Target, the DNA binding HTH domain-containing protein from Hyphomonas beringensis: MEAISPIPIKDESGELRALQDVERDILQYAIDFYDGHMSEVSRRLGIGRSTLYRKVREYDLDVRAEREAS

Starting minibinder: GLSKSKLSKLLKKLLKKNPDVVEFFMELLSKGKRKIAKRKMEDFLQDEFPDASPSDIKILIKLAVKILKKKVKKKKKQ

Computed backbone of the complex, before any changes:
Amino acid sequence: MEAISPIPIKDESGELRALQDVERDILQYAIDFYDGHMSEVSRRLGIGRSTLYRKVREYDLDVRAEREAS
Amino acid sequence: GLSKSKLSKLLKKLLKKNPDVVEFFMELLSKGKRKIAKRKMEDFLQDEFPDASPSDIKILIKLAVKILKKKVKKKKKQ
Repeated sequence: MEAISPIPIKDESGELRALQDVERDILQYAIDFYDGHMSEVSRRLGIGRSTLYRKVREYDLDVRAEREAS
Repeated sequence: GLSKSKLSKLLKKLLKKNPDVVEFFMELLSKGKRKIAKRKMEDFLQDEFPDASPSDIKILIKLAVKILKKKVKKKKKQ
């Protein structure tokens, strides 16, 4: 699958997005990209495991990341 | 592999050090998402114990589910 969209830093009006919204998108993207492997996400993003697990709960992220075959 | 007693001691120590991870797993178990919880537990335990045998990891997962389900039950009574 070829279409992985970049994570925007601007909203539809051209203004910068809130930092928390961008972070949420980055974390969800990374979890999806590494197939839900939290330890790999932690290593690749340079974020502590404890911090990652806390943010997953805080943002209610989907940890069942799987690629769909088309 | 290590004895079940030693694995239990290591696991309890690990869980005490990682309250955010414990809360995450408890939440999954409370929602009935046992398969997902076990997969994430395996990832976490393999990373923490890279030299552990596959059989030791399976024992650790079973022990962790038992401990955390008990904690989930206690939390619901409070």

All structures and binding outcomes here are computational predictions, not measurements.

## Step 1: E23→Q + F24→L

Binder E23 touches target R57, and F24 lies against target Y53, V56, R57 and V63. Modelled against the target, E23→Q + F24→L shows a large loss in affinity. The variant cannot be placed reliably, perhaps because leucine cannot replace the broad aromatic ring, though either change could be responsible. Neither is kept, as only predicted gains carry forward.

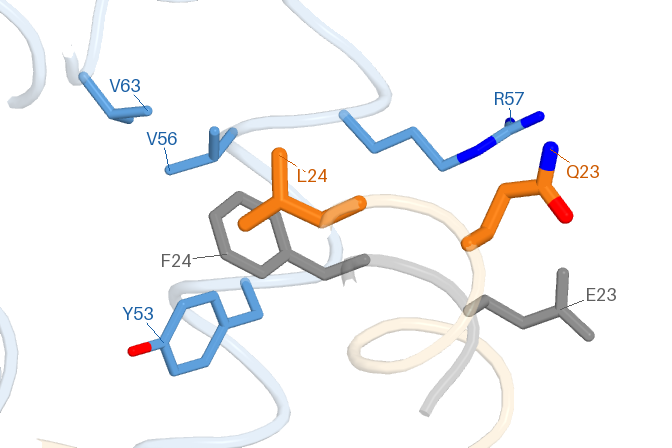
E23→Q + F24→L near target Y53, V56, R57 and V63, with old side chains gray, new ones orange and target residues blue. Throughout, dashed lines are the polar contacts of just the one model drawn; the text goes by what most predictions agree on, which may be fewer bonds.

## Step 2: L14→F

Binder L14, in helix 1, has no consistent target contact. The L14→F variant is predicted to be a weaker binder than the best design so far. Its placement is uncertain, and the contacts do not explain the loss.

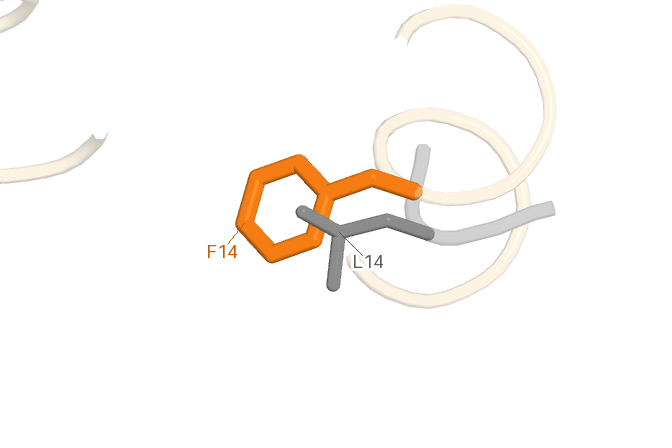
L14→F, with no target residue close enough to draw.

## Step 3: D20→A

Binder D20, in helix 2, hydrogen-bonds to target S50 and forms a salt bridge with target R54. The model says D20→A leaves binding about the same, and the change is not kept. A20 touches only target S50, suggesting that the aspartate's polar interactions bring little net benefit.

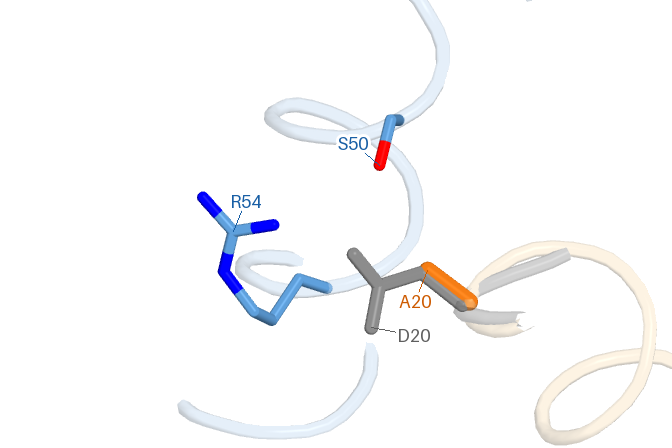
D20→A beside target S50 and R54.

## Step 4: F44→A

Binder F44, in helix 3, rests against target R49 and hydrogen-bonds to it through its own backbone. Against the best design so far, F44→A is predicted to bind far more weakly. No dependable binding mode emerges; the ring probably supports the interface, the binder's fold or both.

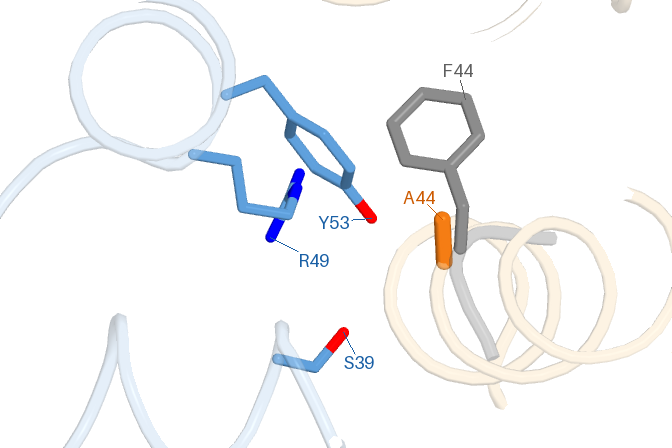
F44→A near target S39, R49 and Y53.

## Step 5: D47→N

Binder D47, in helix 3, touches target S39 and forms salt bridges with target R43 and R49. The computed affinity of D47→N is lower than that of the best design so far. N47 still touches S39 and binder E48 now leans on R49, but both bridges from position 47 disappear. Since asparagine resembles aspartate in size, charge is the likely cause.

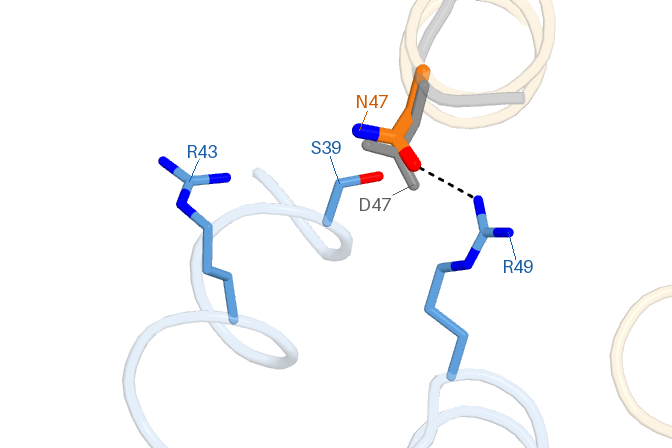
D47→N beside target S39, R43 and R49.

## Step 6: R39→F + D47→Y

Binder R39, in helix 3, has no persistent partner here, while D47 pairs with target R43 and R49. In the prediction, the binder bearing R39→F + D47→Y underperforms the best design so far. F39 meets target G36, H37 and R67, and Y47 meets target S39 and R49. This aromatic packing may not compensate for the lost salt bridges.

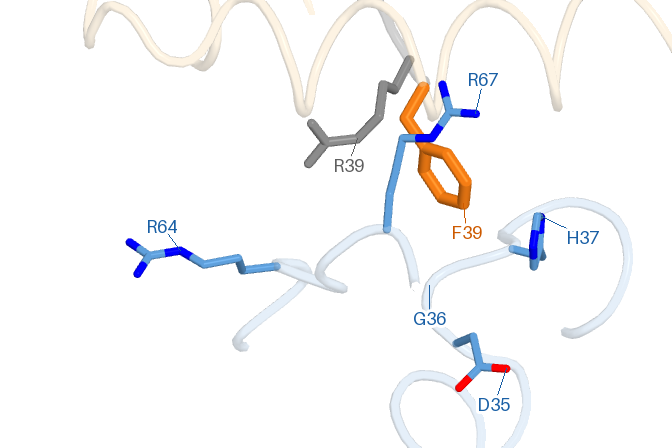
R39→F near target G36, H37 and R67.

## Step 7: V21→F + F44→D

Binder V21 touches target Y53, and F44 touches target R49. Variant V21→F + F44→D shows a large loss in predicted affinity. Its contacts cannot be assigned reliably. Crowding at position 21 and replacing a hydrophobic ring with a charge at 44 could both contribute.

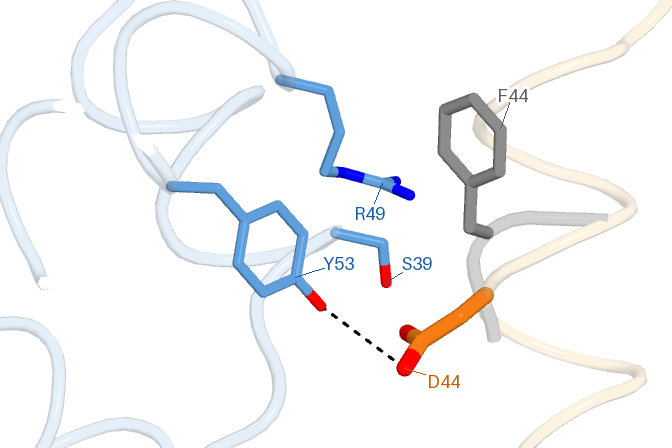
F44→D near target S39, R49 and Y53.

## Step 8: D20→P + E23→D

Binder D20 makes polar contacts with target S50 and R54, and E23 lies against target R57. The D20→P + E23→D variant is predicted to be a stronger binder than the best design so far, and both changes are kept. P20 rests on S50 and R54, D23 gains a salt bridge to R57, and binder N18 hydrogen-bonds to S50. Proline may stiffen the start of helix 2 while the shorter acid positions its charge better, but their contributions are not separated.

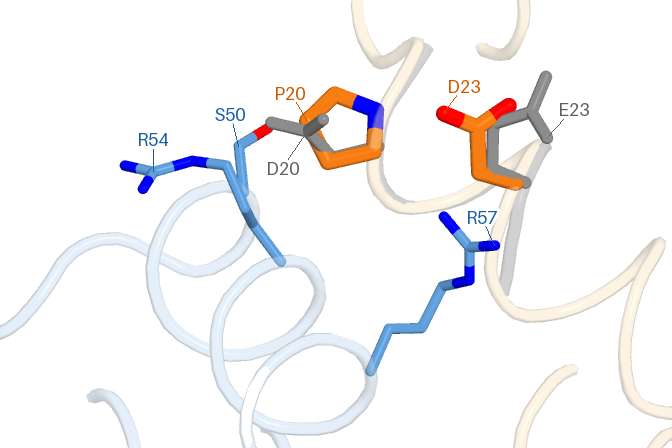
D20→P + E23→D beside target S50, R54 and R57.

## Step 9: K40→L

Binder K40, in helix 3, hydrogen-bonds to the backbone of target loop residues G36 and V63 and lies against V63. The model says K40→L strengthens the interface, and the change is kept. L40 retains only the V63 packing, binder F25 now reaches target Y53, and binder D43 leaves target H37. This site may favor a nonpolar side chain over a charge that must shed water.

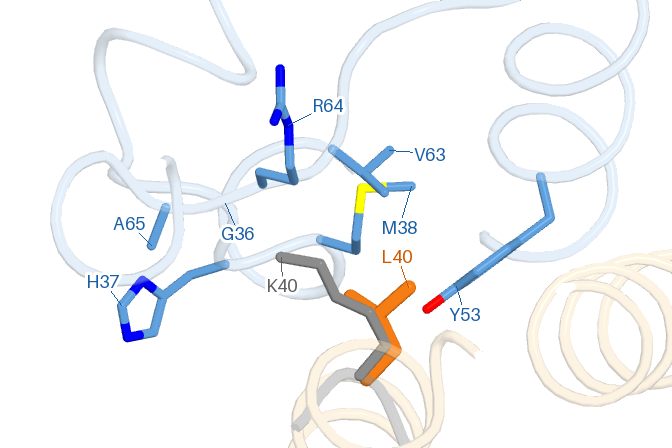
K40→L near target G36, M38, Y53 and V63.

## Step 10: D47→S

Binder D47 still bridges target R43 and R49. Against the best design so far, D47→S is expected to bind far more weakly. S47 hydrogen-bonds to R49, binder D43 gains contacts with target H37 and M38, and binder E48 settles against R49. These apparently cannot replace a negative charge shared by two arginines.

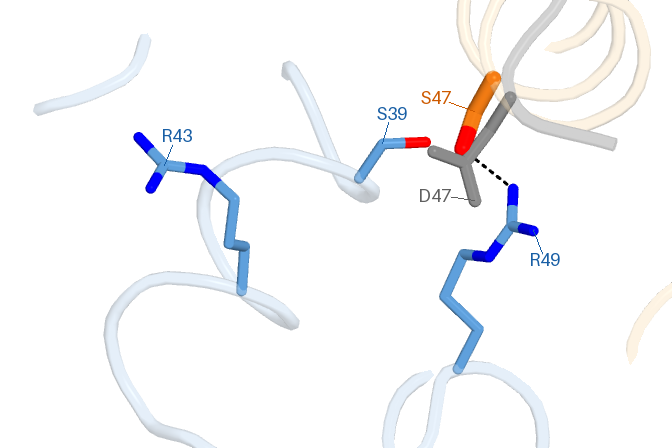
D47→S beside target S39, R43 and R49.

## Step 11: F24→Q + R39→K

Binder F24 covers target Y53, V56, R57 and V63. Binder R39 by now hydrogen-bonds to the backbone of target G36 and V63 and forms a salt bridge with target E68. The predicted affinity of F24→Q + R39→K is far lower than that of the best design so far. The complex is poorly defined, plausibly through loss of the ring, although lysine also offers fewer hydrogen bonds than arginine.

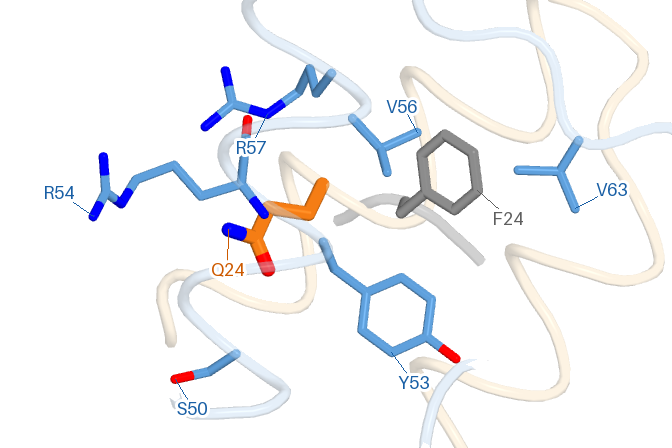
F24→Q near target Y53, V56, R57 and V63.

## Step 12: V21→I + R39→S

Binder V21 touches target Y53, while R39 links target G36, V63 and E68. The binder bearing V21→I + R39→S is predicted to underperform the best design so far. I21 reaches target R49, S50 and Y53, but binder S39 only grazes target R67, and binder L40 loses target V63. The missing arginine interactions may outweigh the added packing.

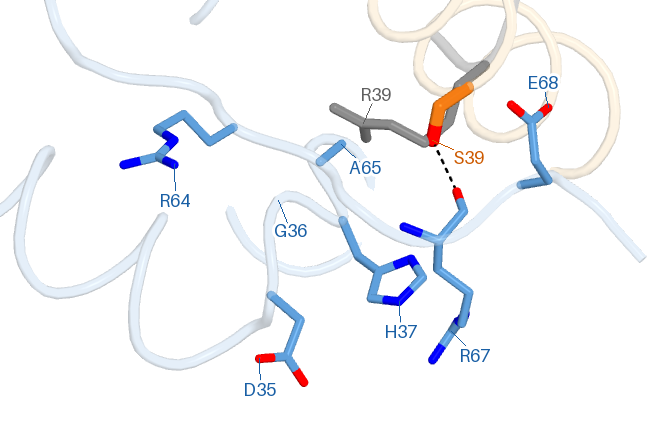
R39→S near target G36, R67 and E68.

## Step 13: F24→D + F44→D

Binder F24 occupies the patch around target Y53 and V56, and F44 adjoins target R49. Modelled against the target, F24→D + F44→D shows a large loss in affinity. No reliable arrangement is found, consistent with small, charged side chains being poor substitutes for rings at packed sites.

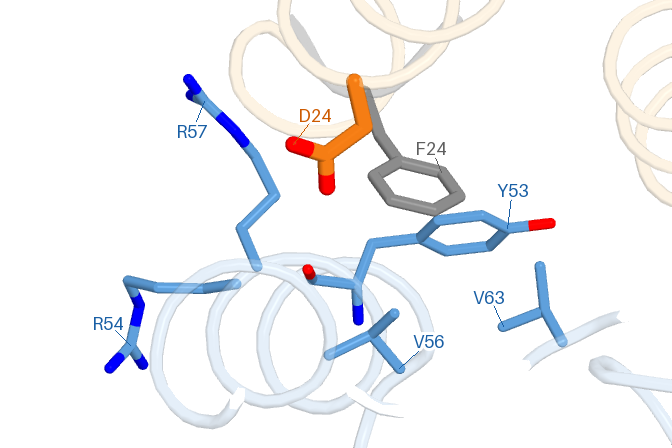
F24→D, overlaid on the earlier design's pose, near target Y53, V56, R57 and V63.

## Step 14: L40→R

Binder L40 sits against target V63. The L40→R variant is predicted to be a weaker binder than the best design so far. R40 hydrogen-bonds to the backbone of target G36 and V63, and the binder shifts. New polar links reach target S39, D60 and E66, but the binder-to-target N18–S50 hydrogen bond, D23–R57 salt bridge and F25–Y53 packing are lost. A long cation here may keep helix 2 from seating well.

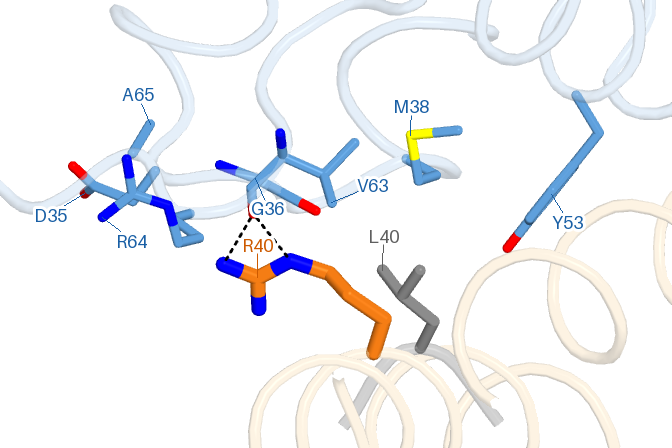
L40→R near target G36, M38, Y53 and V63.

## Step 15: F25→A

Binder F25, in helix 2, touches target Y53. The model says F25→A greatly weakens the interface. A25 makes no lasting contact, and although binder L40 reaches Y53, the binder-to-target N18–S50 bond, P20–R54 packing and D23–R57 bridge disappear. The ring probably helps position the whole helix.

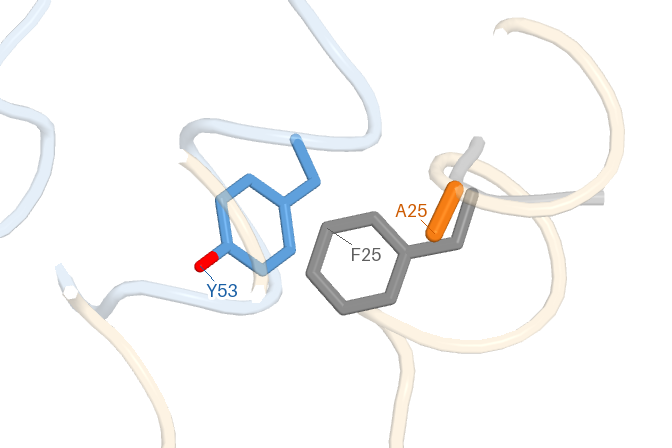
F25→A beside target Y53.

## Step 16: R39→G

Binder R39 engages target E68 and the backbone of target G36 and V63. Against the best design so far, R39→G is predicted to bind more weakly. G39 holds none of these contacts, suggesting that they matter, though glycine may also loosen the helix.

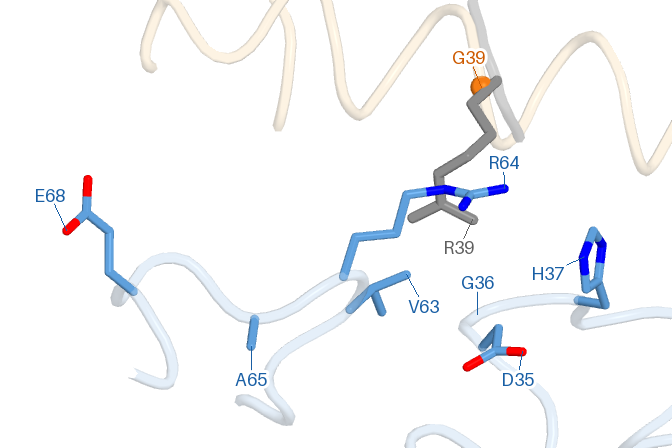
R39→G near target G36, V63 and E68.

## Step 17: D43→V

Binder D43, in helix 3, hydrogen-bonds to both the backbone and side chain of target S39. The computed affinity of D43→V is far lower than that of the best design so far. The variant's position is unresolved, likely because valine's side chain cannot accept those bonds.

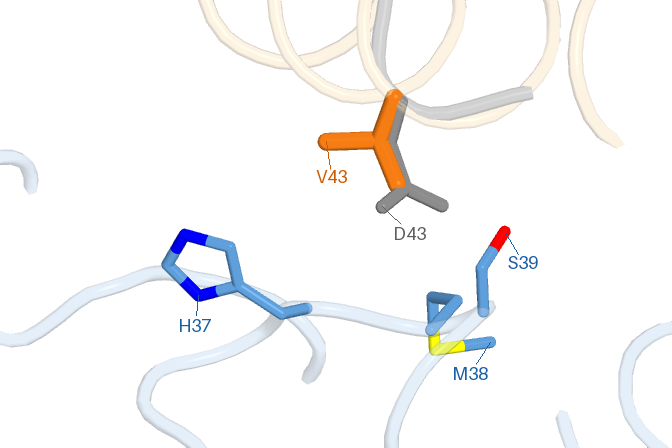
D43→V, overlaid on the earlier design's pose, near target H37, M38 and S39.

## Step 18: F24→Y

Binder F24 contacts target Y53, V56, R57 and V63. In the prediction, the binder bearing F24→Y outperforms the best design so far, and the change is kept. Y24 has the same partners, while binder R39 gains packing with target A65, and binder E48 with target R49. The binder-to-target N18–S50 bond, L40–V63 packing and F44–R49 backbone bond are lost. Tyrosine preserves the aromatic surface, but the contacts do not clearly explain its advantage.

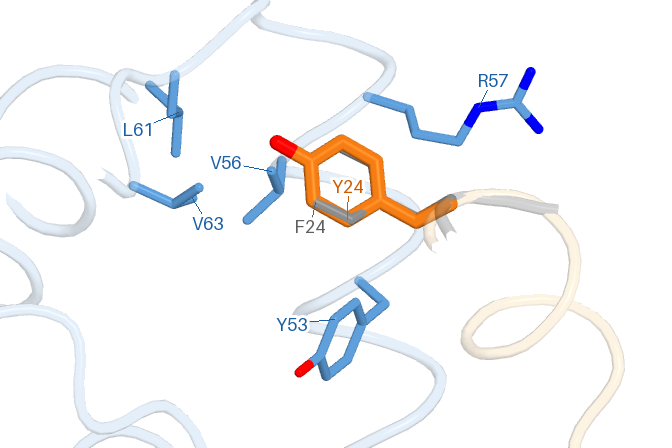
F24→Y near target Y53, V56, R57, L61 and V63.

## What the predictions favor

The best design overall carries D20→P + E23→D + F24→Y + K40→L. Its interface is modelled with confidence, and it is predicted to bind far better than the starting design.

Final minibinder: GLSKSKLSKLLKKLLKKNPPVVDYFMELLSKGKRKIAKRLMEDFLQDEFPDASPSDIKILIKLAVKILKKKVKKKKKQ

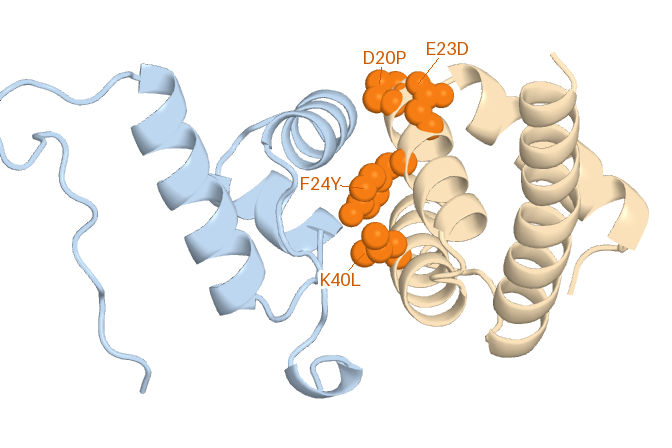
The final complex, with the target pale blue, the binder pale orange and side chains that differ from the start as orange spheres.

On binder helix 2, the predictions favor an aromatic residue at 24, with tyrosine the best tried, against target Y53, V56, R57 and V63. Binder V21 and F25 also meet Y53. Proline at 20 and aspartate at 23 are favored as a pair, and binder D23 and E27 bridge to target R57.

On helix 3, they favor arginine at 39 for target E68 and the nearby loop backbone, leucine at 40, and a hydrogen-bond acceptor such as aspartate at 43 for target S39. Binder F44 and E48 meet target R49, and position 47 needs a negative charge for target R43 and R49.

They argue against removing the rings at binder positions 24, 25 or 44, shortening 39, placing a long cation at 40, making 43 nonpolar or neutralizing 47.